Engineer: The site is a stretch of β-strands where greasy side chains lie close to acidic ones, so a binder has to cover the former without stranding charges. The target is a bacterial protein containing DUF503.

Target sequence: MGMVIGFGTISLRLPENNTLKGKRKIIKSILGKMKNTFNVSAAEVDYNDVHRKAEIGFSMVGNETGHINSKMDKLINMVDDSGIAELIDTQIEIMHC

Starting nanobody: QVQLVESGGGLVQAGGSLRLSCAASGFTRSVILMGWYRQAPGKEREFVAAIIVIDGATYYADSVKGRFTISRDNAKNTVYLQMNSLKPEDTAVYYCAVVAVDRSQGGQLQFYWGQGTQVTVSS

Here is the predicted structure of the unmutated complex.
Amino acid sequence: MGMVIGFGTISLRLPENNTLKGKRKIIKSILGKMKNTFNVSAAEVDYNDVHRKAEIGFSMVGNETGHINSKMDKLINMVDDSGIAELIDTQIEIMHC
Amino acid sequence: QVQLVESGGGLVQAGGSLRLSCAASGFTRSVILMGWYRQAPGKEREFVAAIIVIDGATYYADSVKGRFTISRDNAKNTVYLQMNSLKPEDTAVYYCAVVAVDRSQGGQLQFYWGQGTQVTVSS
């Protein structure tokens, strides 16, 4: 019986944001939606002091690869569809345990 | 230049303990996961333990759960594996693994492996 860990990063641009305070509000909202909707671990992992960019890391655990892939796709689509940030890139990976 | 340096392996009697260390250097700020795999002679490399950098969540193979503890020193970018109640079947080469984003090359996720450290558990 194996454990499957899905993890990755989401690169965001915030073209209309002018302050770090404004960025933190936007990113907090996105992280909250990710955590509440998908029960994942998530946090900003880079560009913390950059007003218009963010890198969000996330991880989730399960016991089937297909389920984890589907959940990651849905999570990424939710972030992309949010309208409050521009999704630039995603990187995902699955680790079989 | 990325470097993973394992230490702490050796010969130990069954029931004993060892603590493995892996010092990671040369990474950007995007280390996502650190962990340990092992490979016994004639077997495939298998997962042992992992720690997720962003929140400290830990994961273990069933065969080591309750006996092994993974931890990380945030200040040193070093991951540890405390191995207690060792059994002969834990005998293997233990490899440090790191998953990181290489920002200098367009942000690809990459797996990095150490050279391995031998753990031998005698009856």
């Amino acid at each position: 019986m194996g454990m499957v860990i899905g993890f990755g990063t989401i690169s965001l641009r915030l073209p209309e944001n002018n302050t770090l305070k404004g960025k933190r509000k936007i990113i907090k909202s996105i992280l909250g939606k990710m955590k509440n909707t998908f029960n994942v671990s998530a946090a900003e992992v880079d560009y913390n002091d950059v007003h218009r960019k963010a890198e969000i890391g996330f991880s989730m655990v399960g016991n089937e690869t297909g389920h984890i892939n589907s959940k990651m796709d849905k999570l990424i689509n939710m972030v992309d569809d949010s309208g409050i940030a521009e999704l630039i890139d995603t990187q995902i990976e699955i680790m079989h345990c | 230049q990325v470097q993973l340096v394992e230490s702490g392996g050796g010969l130990v009697q069954a029931g004993g303990s060892l603590r493995l260390s892996c010092a990671a250097s040369g990474f950007t700020r995007s280390v996502i996961l650190m962990g340990w795999y092992r490979q016994a002679p004639g077997k495939e490399r298998e997962f042992v333990a992992a720690i997720i950098v962003i929140d400290g969540a830990t994961y273990y193979a069933d065969s080591v759960k309750g006996r092994f503890t993974i931890s990380r020193d945030n200040a040193k970018n070093t991951v540890y594996l405390q191995m207690n109640s060792l059994k002969p079947e834990d005998t293997a080469v233990y490899y440090c693994a790191v998953v990181a984003v290489d920002r200098s090359q367009g942000g690809q996720l990459q797996f990095y492996w150490g050279q391995g450290t031998q753990v031998t558990v005698s009856s």

Analyst: All structures and binding effects here are computed, not measured, and numbering runs sequentially along each chain. The binder starts with L33, V99 and F111 against target F7, Y59 against target M3, I5 and V61, and R29 and R103 paired with target D46.

Engineer: What does S30R/R103K do to the binder?

Analyst: Predicted binding is about unchanged, so the start remains the running best. In CDR1, R30 gains a salt bridge to target E55, while in CDR3, K103 gives up the arginine's bridges to target D46 and E55. Gain and loss may cancel.

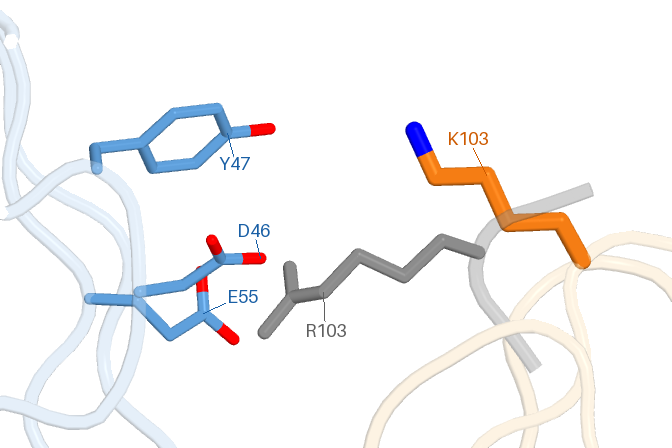
R103K near target D46 and E55, with the old side chain gray, the new one orange and target residues blue. Each close-up shows one of several predicted models, with close polar atoms joined by dashes; some don't hold up in repeat predictions, and the text doesn't count them.

Engineer: And Y59D/F111V?

Analyst: This candidate is a poorer predicted binder, with no reliable placement on the target. Y59 in CDR2 covers target M3, I5 and V61, and F111 in CDR3 lies against target F7 and E93. An acid on a greasy patch and a smaller side chain could each cost packing.

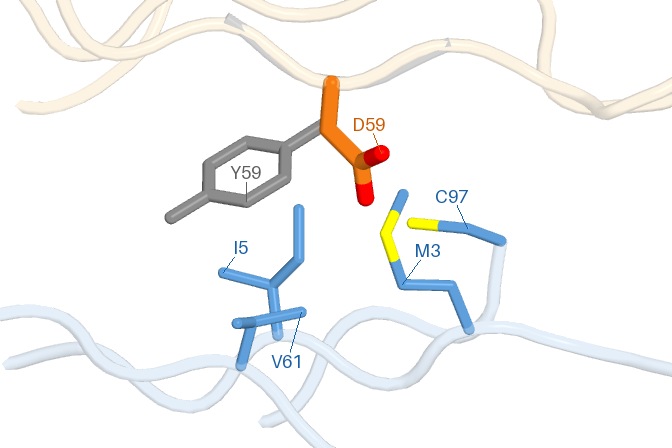
Y59D, laid onto the earlier pose, near target M3, I5 and V61.

Engineer: What about S30Y/I32F/V101R?

Analyst: It is predicted to boost binding greatly and becomes the running best. In CDR1, Y30 reaches target V45, and F32 settles against target F7, T9 and G57, where isoleucine only grazed the surface. Glycine's lack of a side chain probably leaves room for the ring. In CDR3, R101 forms salt bridges with target E55 and D89, although binder R103 loses its bridge to target D46. No single mutation can claim the gain.

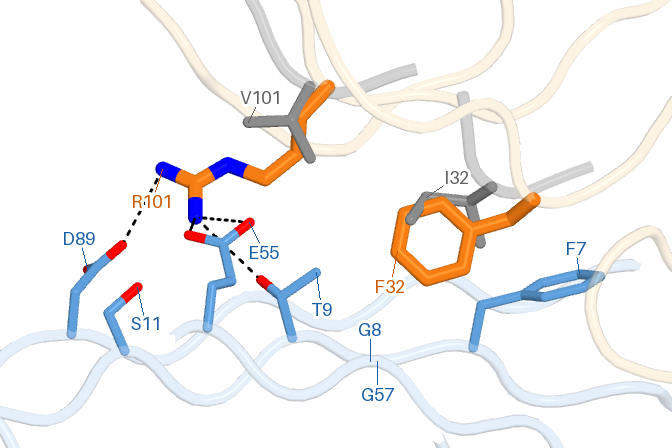
V101R and I32F near target F7, T9, E55, G57 and D89.

Engineer: How does R101K/L109Y compare with that?

Analyst: It is predicted to impair binding severely, and its position becomes uncertain. Lysine keeps the charge but may not span target E55 and D89 as arginine's broad tip does. L109 in CDR3 rests on target F7, G8 and Q91 through E93, where a tyrosine hydroxyl might be hard to accommodate.

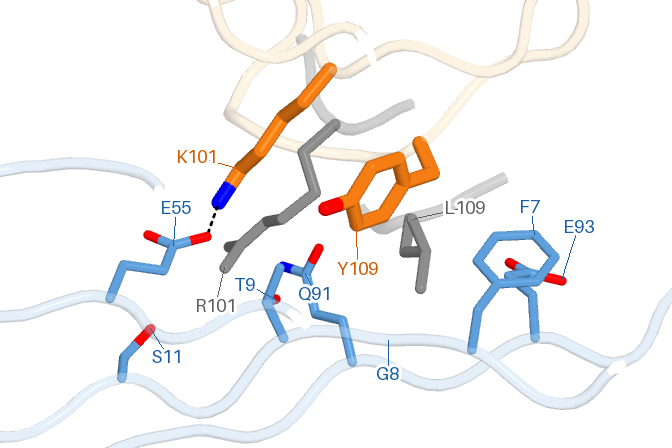
L109Y and R101K near target F7, G8, E55, Q91 and E93.

Engineer: Suppose the mutations are F32W/V99I/L109V?

Analyst: That is a much poorer predicted binder, without a dependable pose. All of these binder positions touch target F7 in the running best. The residues stay hydrophobic, so shape is the likely issue: tryptophan and isoleucine add bulk, while valine shortens the reach.

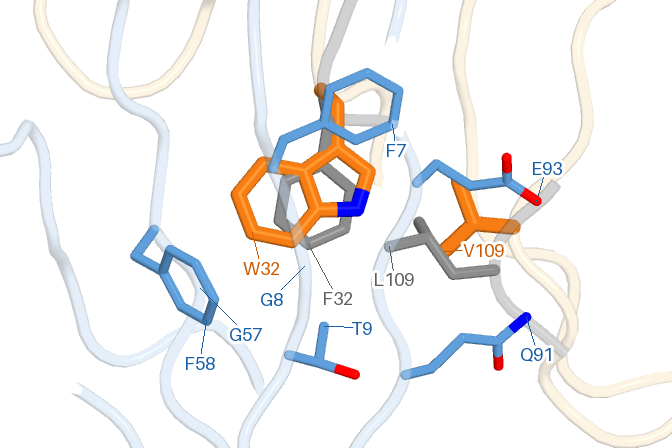
L109V and F32W near target F7, G8, T9 and Q91.

Engineer: What happens with F32R/A50Y?

Analyst: Predicted binding is sharply diminished, and no convincing complex emerges. Arginine puts a charge where the ring meets target F7, T9 and G57. A50 in CDR2 just brushes target M95, and there may be no room there for tyrosine.

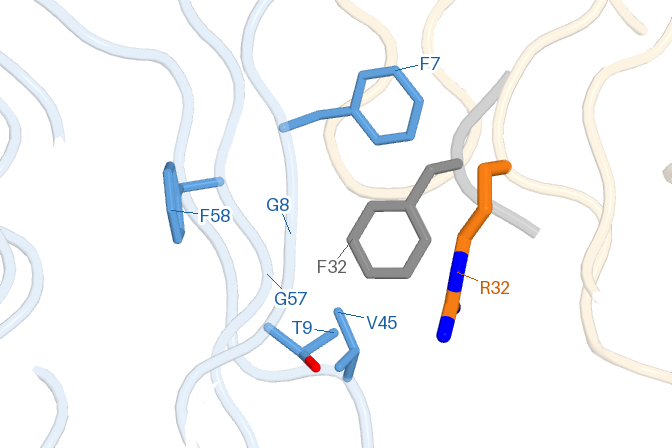
F32R near target F7, T9 and G57.

Engineer: And L33V/L109S?

Analyst: It too is a far poorer predicted binder, with an unresolved placement. Valine trims the CDR1 side chain lying on target F7 and M95, and serine removes most of the nonpolar surface at binder position 109. This candidate alone cannot separate those effects.

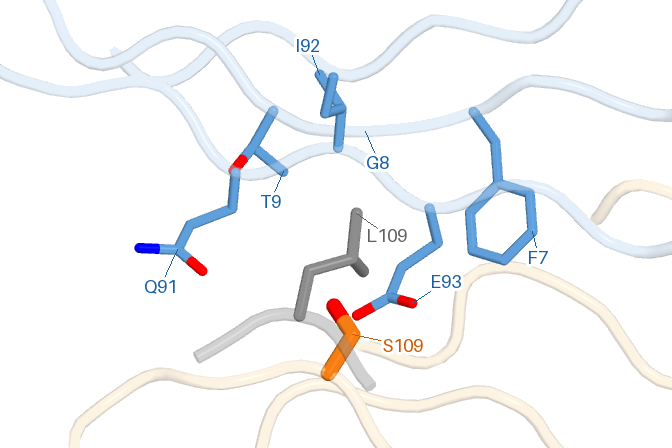
L109S near target F7, G8, Q91, I92 and E93.

Engineer: What of R101G/L109R/F111L?

Analyst: It is predicted to impair binding heavily. Glycine abandons the bridges to target E55 and D89, and L111 keeps only a glancing contact with target M95. R109 pairs with target E93 but leaves target F7, G8, Q91 and I92. The binder shifts, and its new salt bridge and hydrogen bonds apparently do not repay the losses.

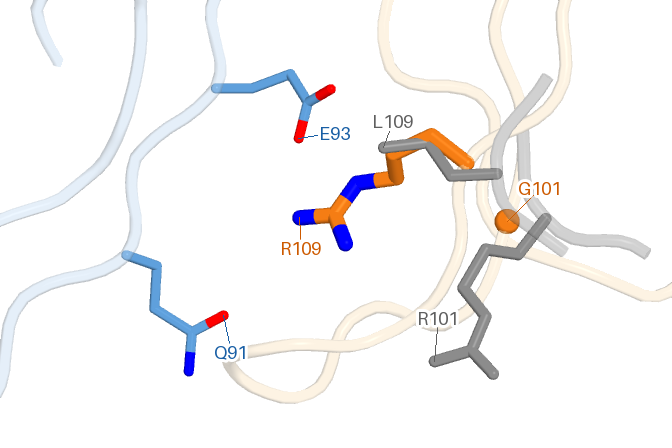
L109R and R101G near target Q91 and E93, with the old binder laid onto the new pose.

Engineer: How does Y30W/V99I fare?

Analyst: It is predicted to diminish binding. W30 still meets target V45 and I99 still meets target F7, so the added bulk finds no new partner. Elsewhere, binder D55 loses packing with target S41, and binder L109 with target G8, suggesting a disturbed fit.

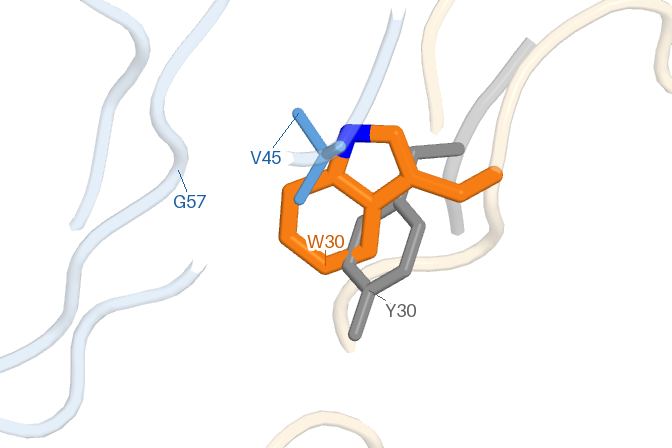
Y30W near target V45 and G57.

Engineer: And Y30W/L33Y/L109R?

Analyst: This is a much poorer predicted binder whose pose cannot be trusted. Tyrosine could crowd target F7 and M95 where L33 sat, and arginine again brings charge to the largely nonpolar contact at binder position 109.

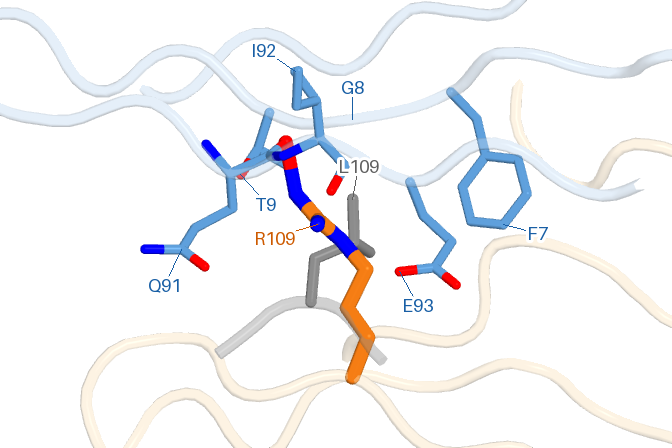
L109R near target F7, G8, Q91, I92 and E93.

Engineer: What about Y30W/Y59W?

Analyst: It is predicted to diminish binding greatly. W30 keeps target V45, while W59 keeps target M3 and V61 but loses I5. Binder I54 trades target F58 for A43, and binder L109 slips off target I92. The larger rings may seat less well, though these modest changes do not fully explain the drop.

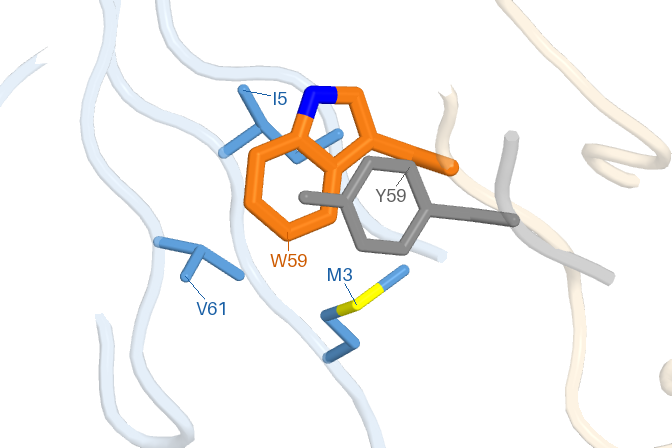
Y59W near target M3, I5 and V61.

Engineer: How about L33V/L109F?

Analyst: It is predicted to improve binding and becomes the running best. V33 retains target F7 and M95. F109 covers the same target residues as leucine, though without the backbone hydrogen bond to target Q91, which binder R101 now touches. A plain ring may fill this spot better. Since valine is tolerated here, serine looks the likelier problem in L33V/L109S.

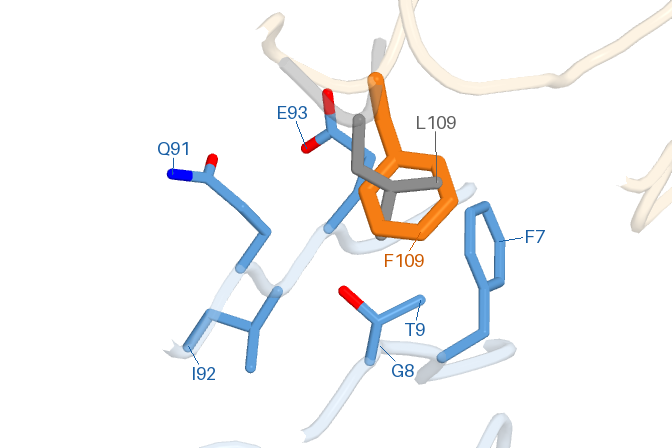
L109F near target F7, G8, Q91, I92 and E93.

Engineer: What does V53T/F111W do?

Analyst: It is a better predicted binder and takes over as the running best. W111 stays against target M95 and adds a hydrogen bond to target E93, which phenylalanine, lacking the indole NH, cannot make. Framework Y37 loses contact with target M95. Position 53 in CDR2 has no lasting target contact before or after, so tryptophan is the more plausible contributor, though it is not isolated.

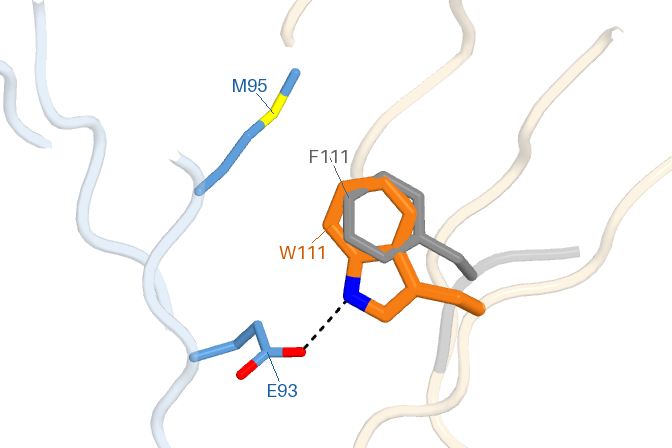
F111W near target E93 and M95.

Engineer: And R29F/G107S/Q108E?

Analyst: It is predicted to impair binding. In CDR1, F29 forfeits the arginine's salt bridges to target D46 and E55 and finds no replacement. In CDR3, S107 gains a backbone hydrogen bond to target Q91, while E108 remains peripheral. Binder R103 picks up target E55, but the reduced positive charge probably suits this acidic area less well.

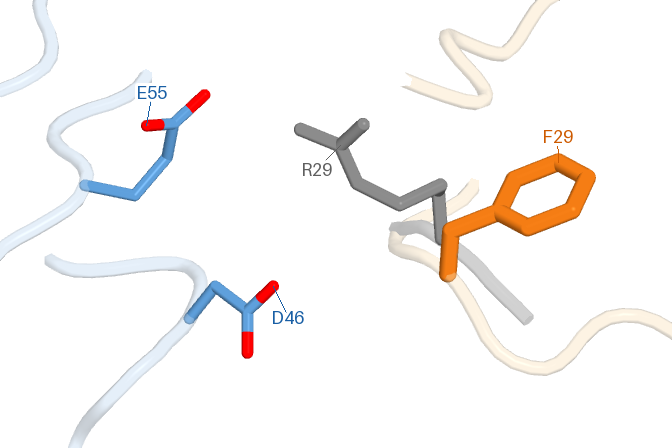
R29F near target D46 and E55.

Engineer: What about Y30R/Q108K?

Analyst: That is a poorer predicted binder. R30 lies against target V45 as tyrosine did, without forming a salt bridge, and K108 only skims target Q91, which binder R101 no longer packs against. The contacts explain little, but the added charges find no partners.

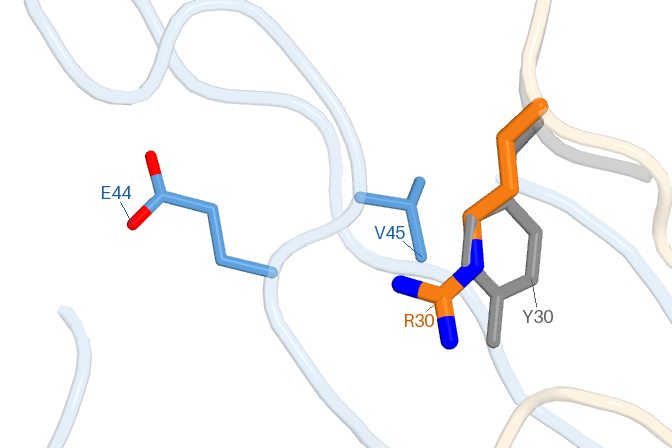
Y30R near target E44 and V45.

Engineer: How does V33N/D55F turn out?

Analyst: It is predicted to impair binding severely. Polar N33 nearly loses target F7 and M95. In CDR2, F55 spreads over target S41 through A43, F58 and S59, but gives up the aspartate's hydrogen bond to target S41. Binder I52 and I54 lose some of their own contacts, so the ring may be displacing its neighbours.

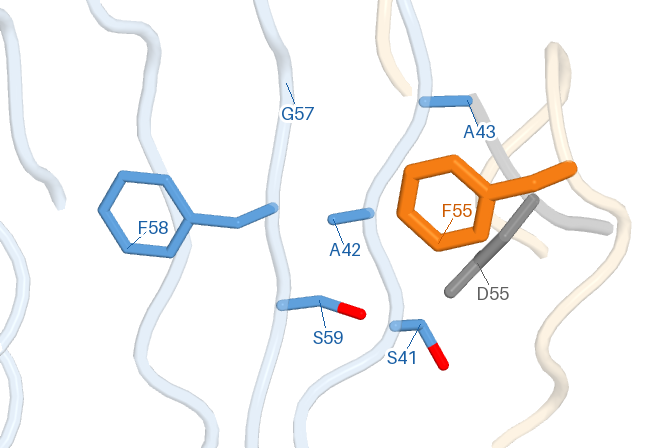
D55F near target S41, A42, A43, F58 and S59, with the old binder laid onto the new pose.

Engineer: And I54D/R101S/R103F?

Analyst: It is a far poorer predicted binder. In CDR2, D54 hydrogen-bonds to the backbone of target A42 but surrenders isoleucine's packing against target S41, A42, G57 and F58. S101 loses the bridges to target E55 and D89. F103, replacing an arginine with no stable contact, reaches target T9, V45, D46 and E55, apparently without compensating.

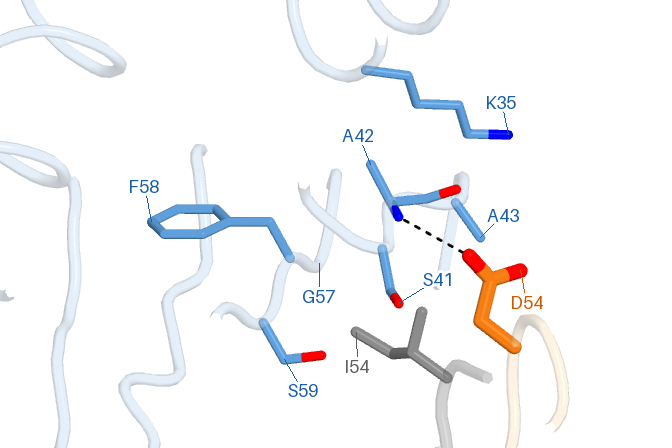
I54D near target S41, A42, G57 and F58.

Engineer: Which design comes out ahead overall?

Analyst: The one carrying S30Y/I32F/L33V/V53T/V101R/L109F/F111W. It is a far better predicted binder than the start, with a confidently modelled interface.

Final sequence: QVQLVESGGGLVQAGGSLRLSCAASGFTRYVFVMGWYRQAPGKEREFVAAIITIDGATYYADSVKGRFTISRDNAKNTVYLQMNSLKPEDTAVYYCAVVARDRSQGGQFQWYWGQGTQVTVSS

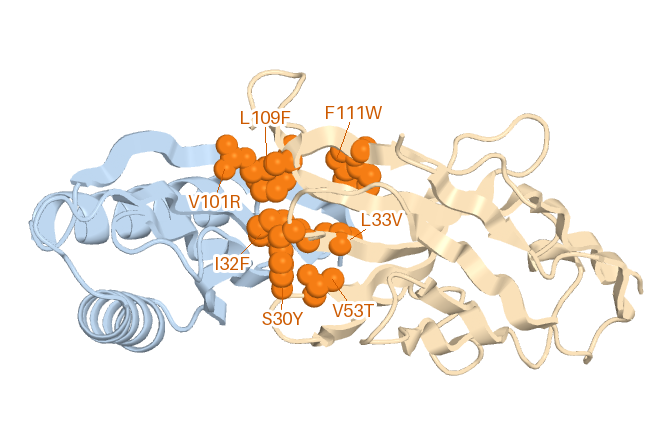
The final complex, with the target pale blue, the binder pale orange and side chains that differ from the start as orange spheres.

Engineer: So what does this target want from a binder?

Analyst: The predictions favor a fitted hydrophobic cover around target F7 and M95: phenylalanine at binder positions 32 and 109, valine at 33 and 99, and W111, which also donates a hydrogen bond to target E93. Binder Y30, I54 and Y59 extend the packing, and binder D55 hydrogen-bonds to target S41. They also favor arginines that reach acids, with binder R29 meeting target D46 and E55, and binder R101 meeting target E55 and D89.

Because the mutations come in groups, the cautions are inferences. The predictions argue against charged or small polar residues at the packing positions, against removing R29 or R101, and against extra bulk that finds no new partner, such as tryptophan at binder position 30 or 59.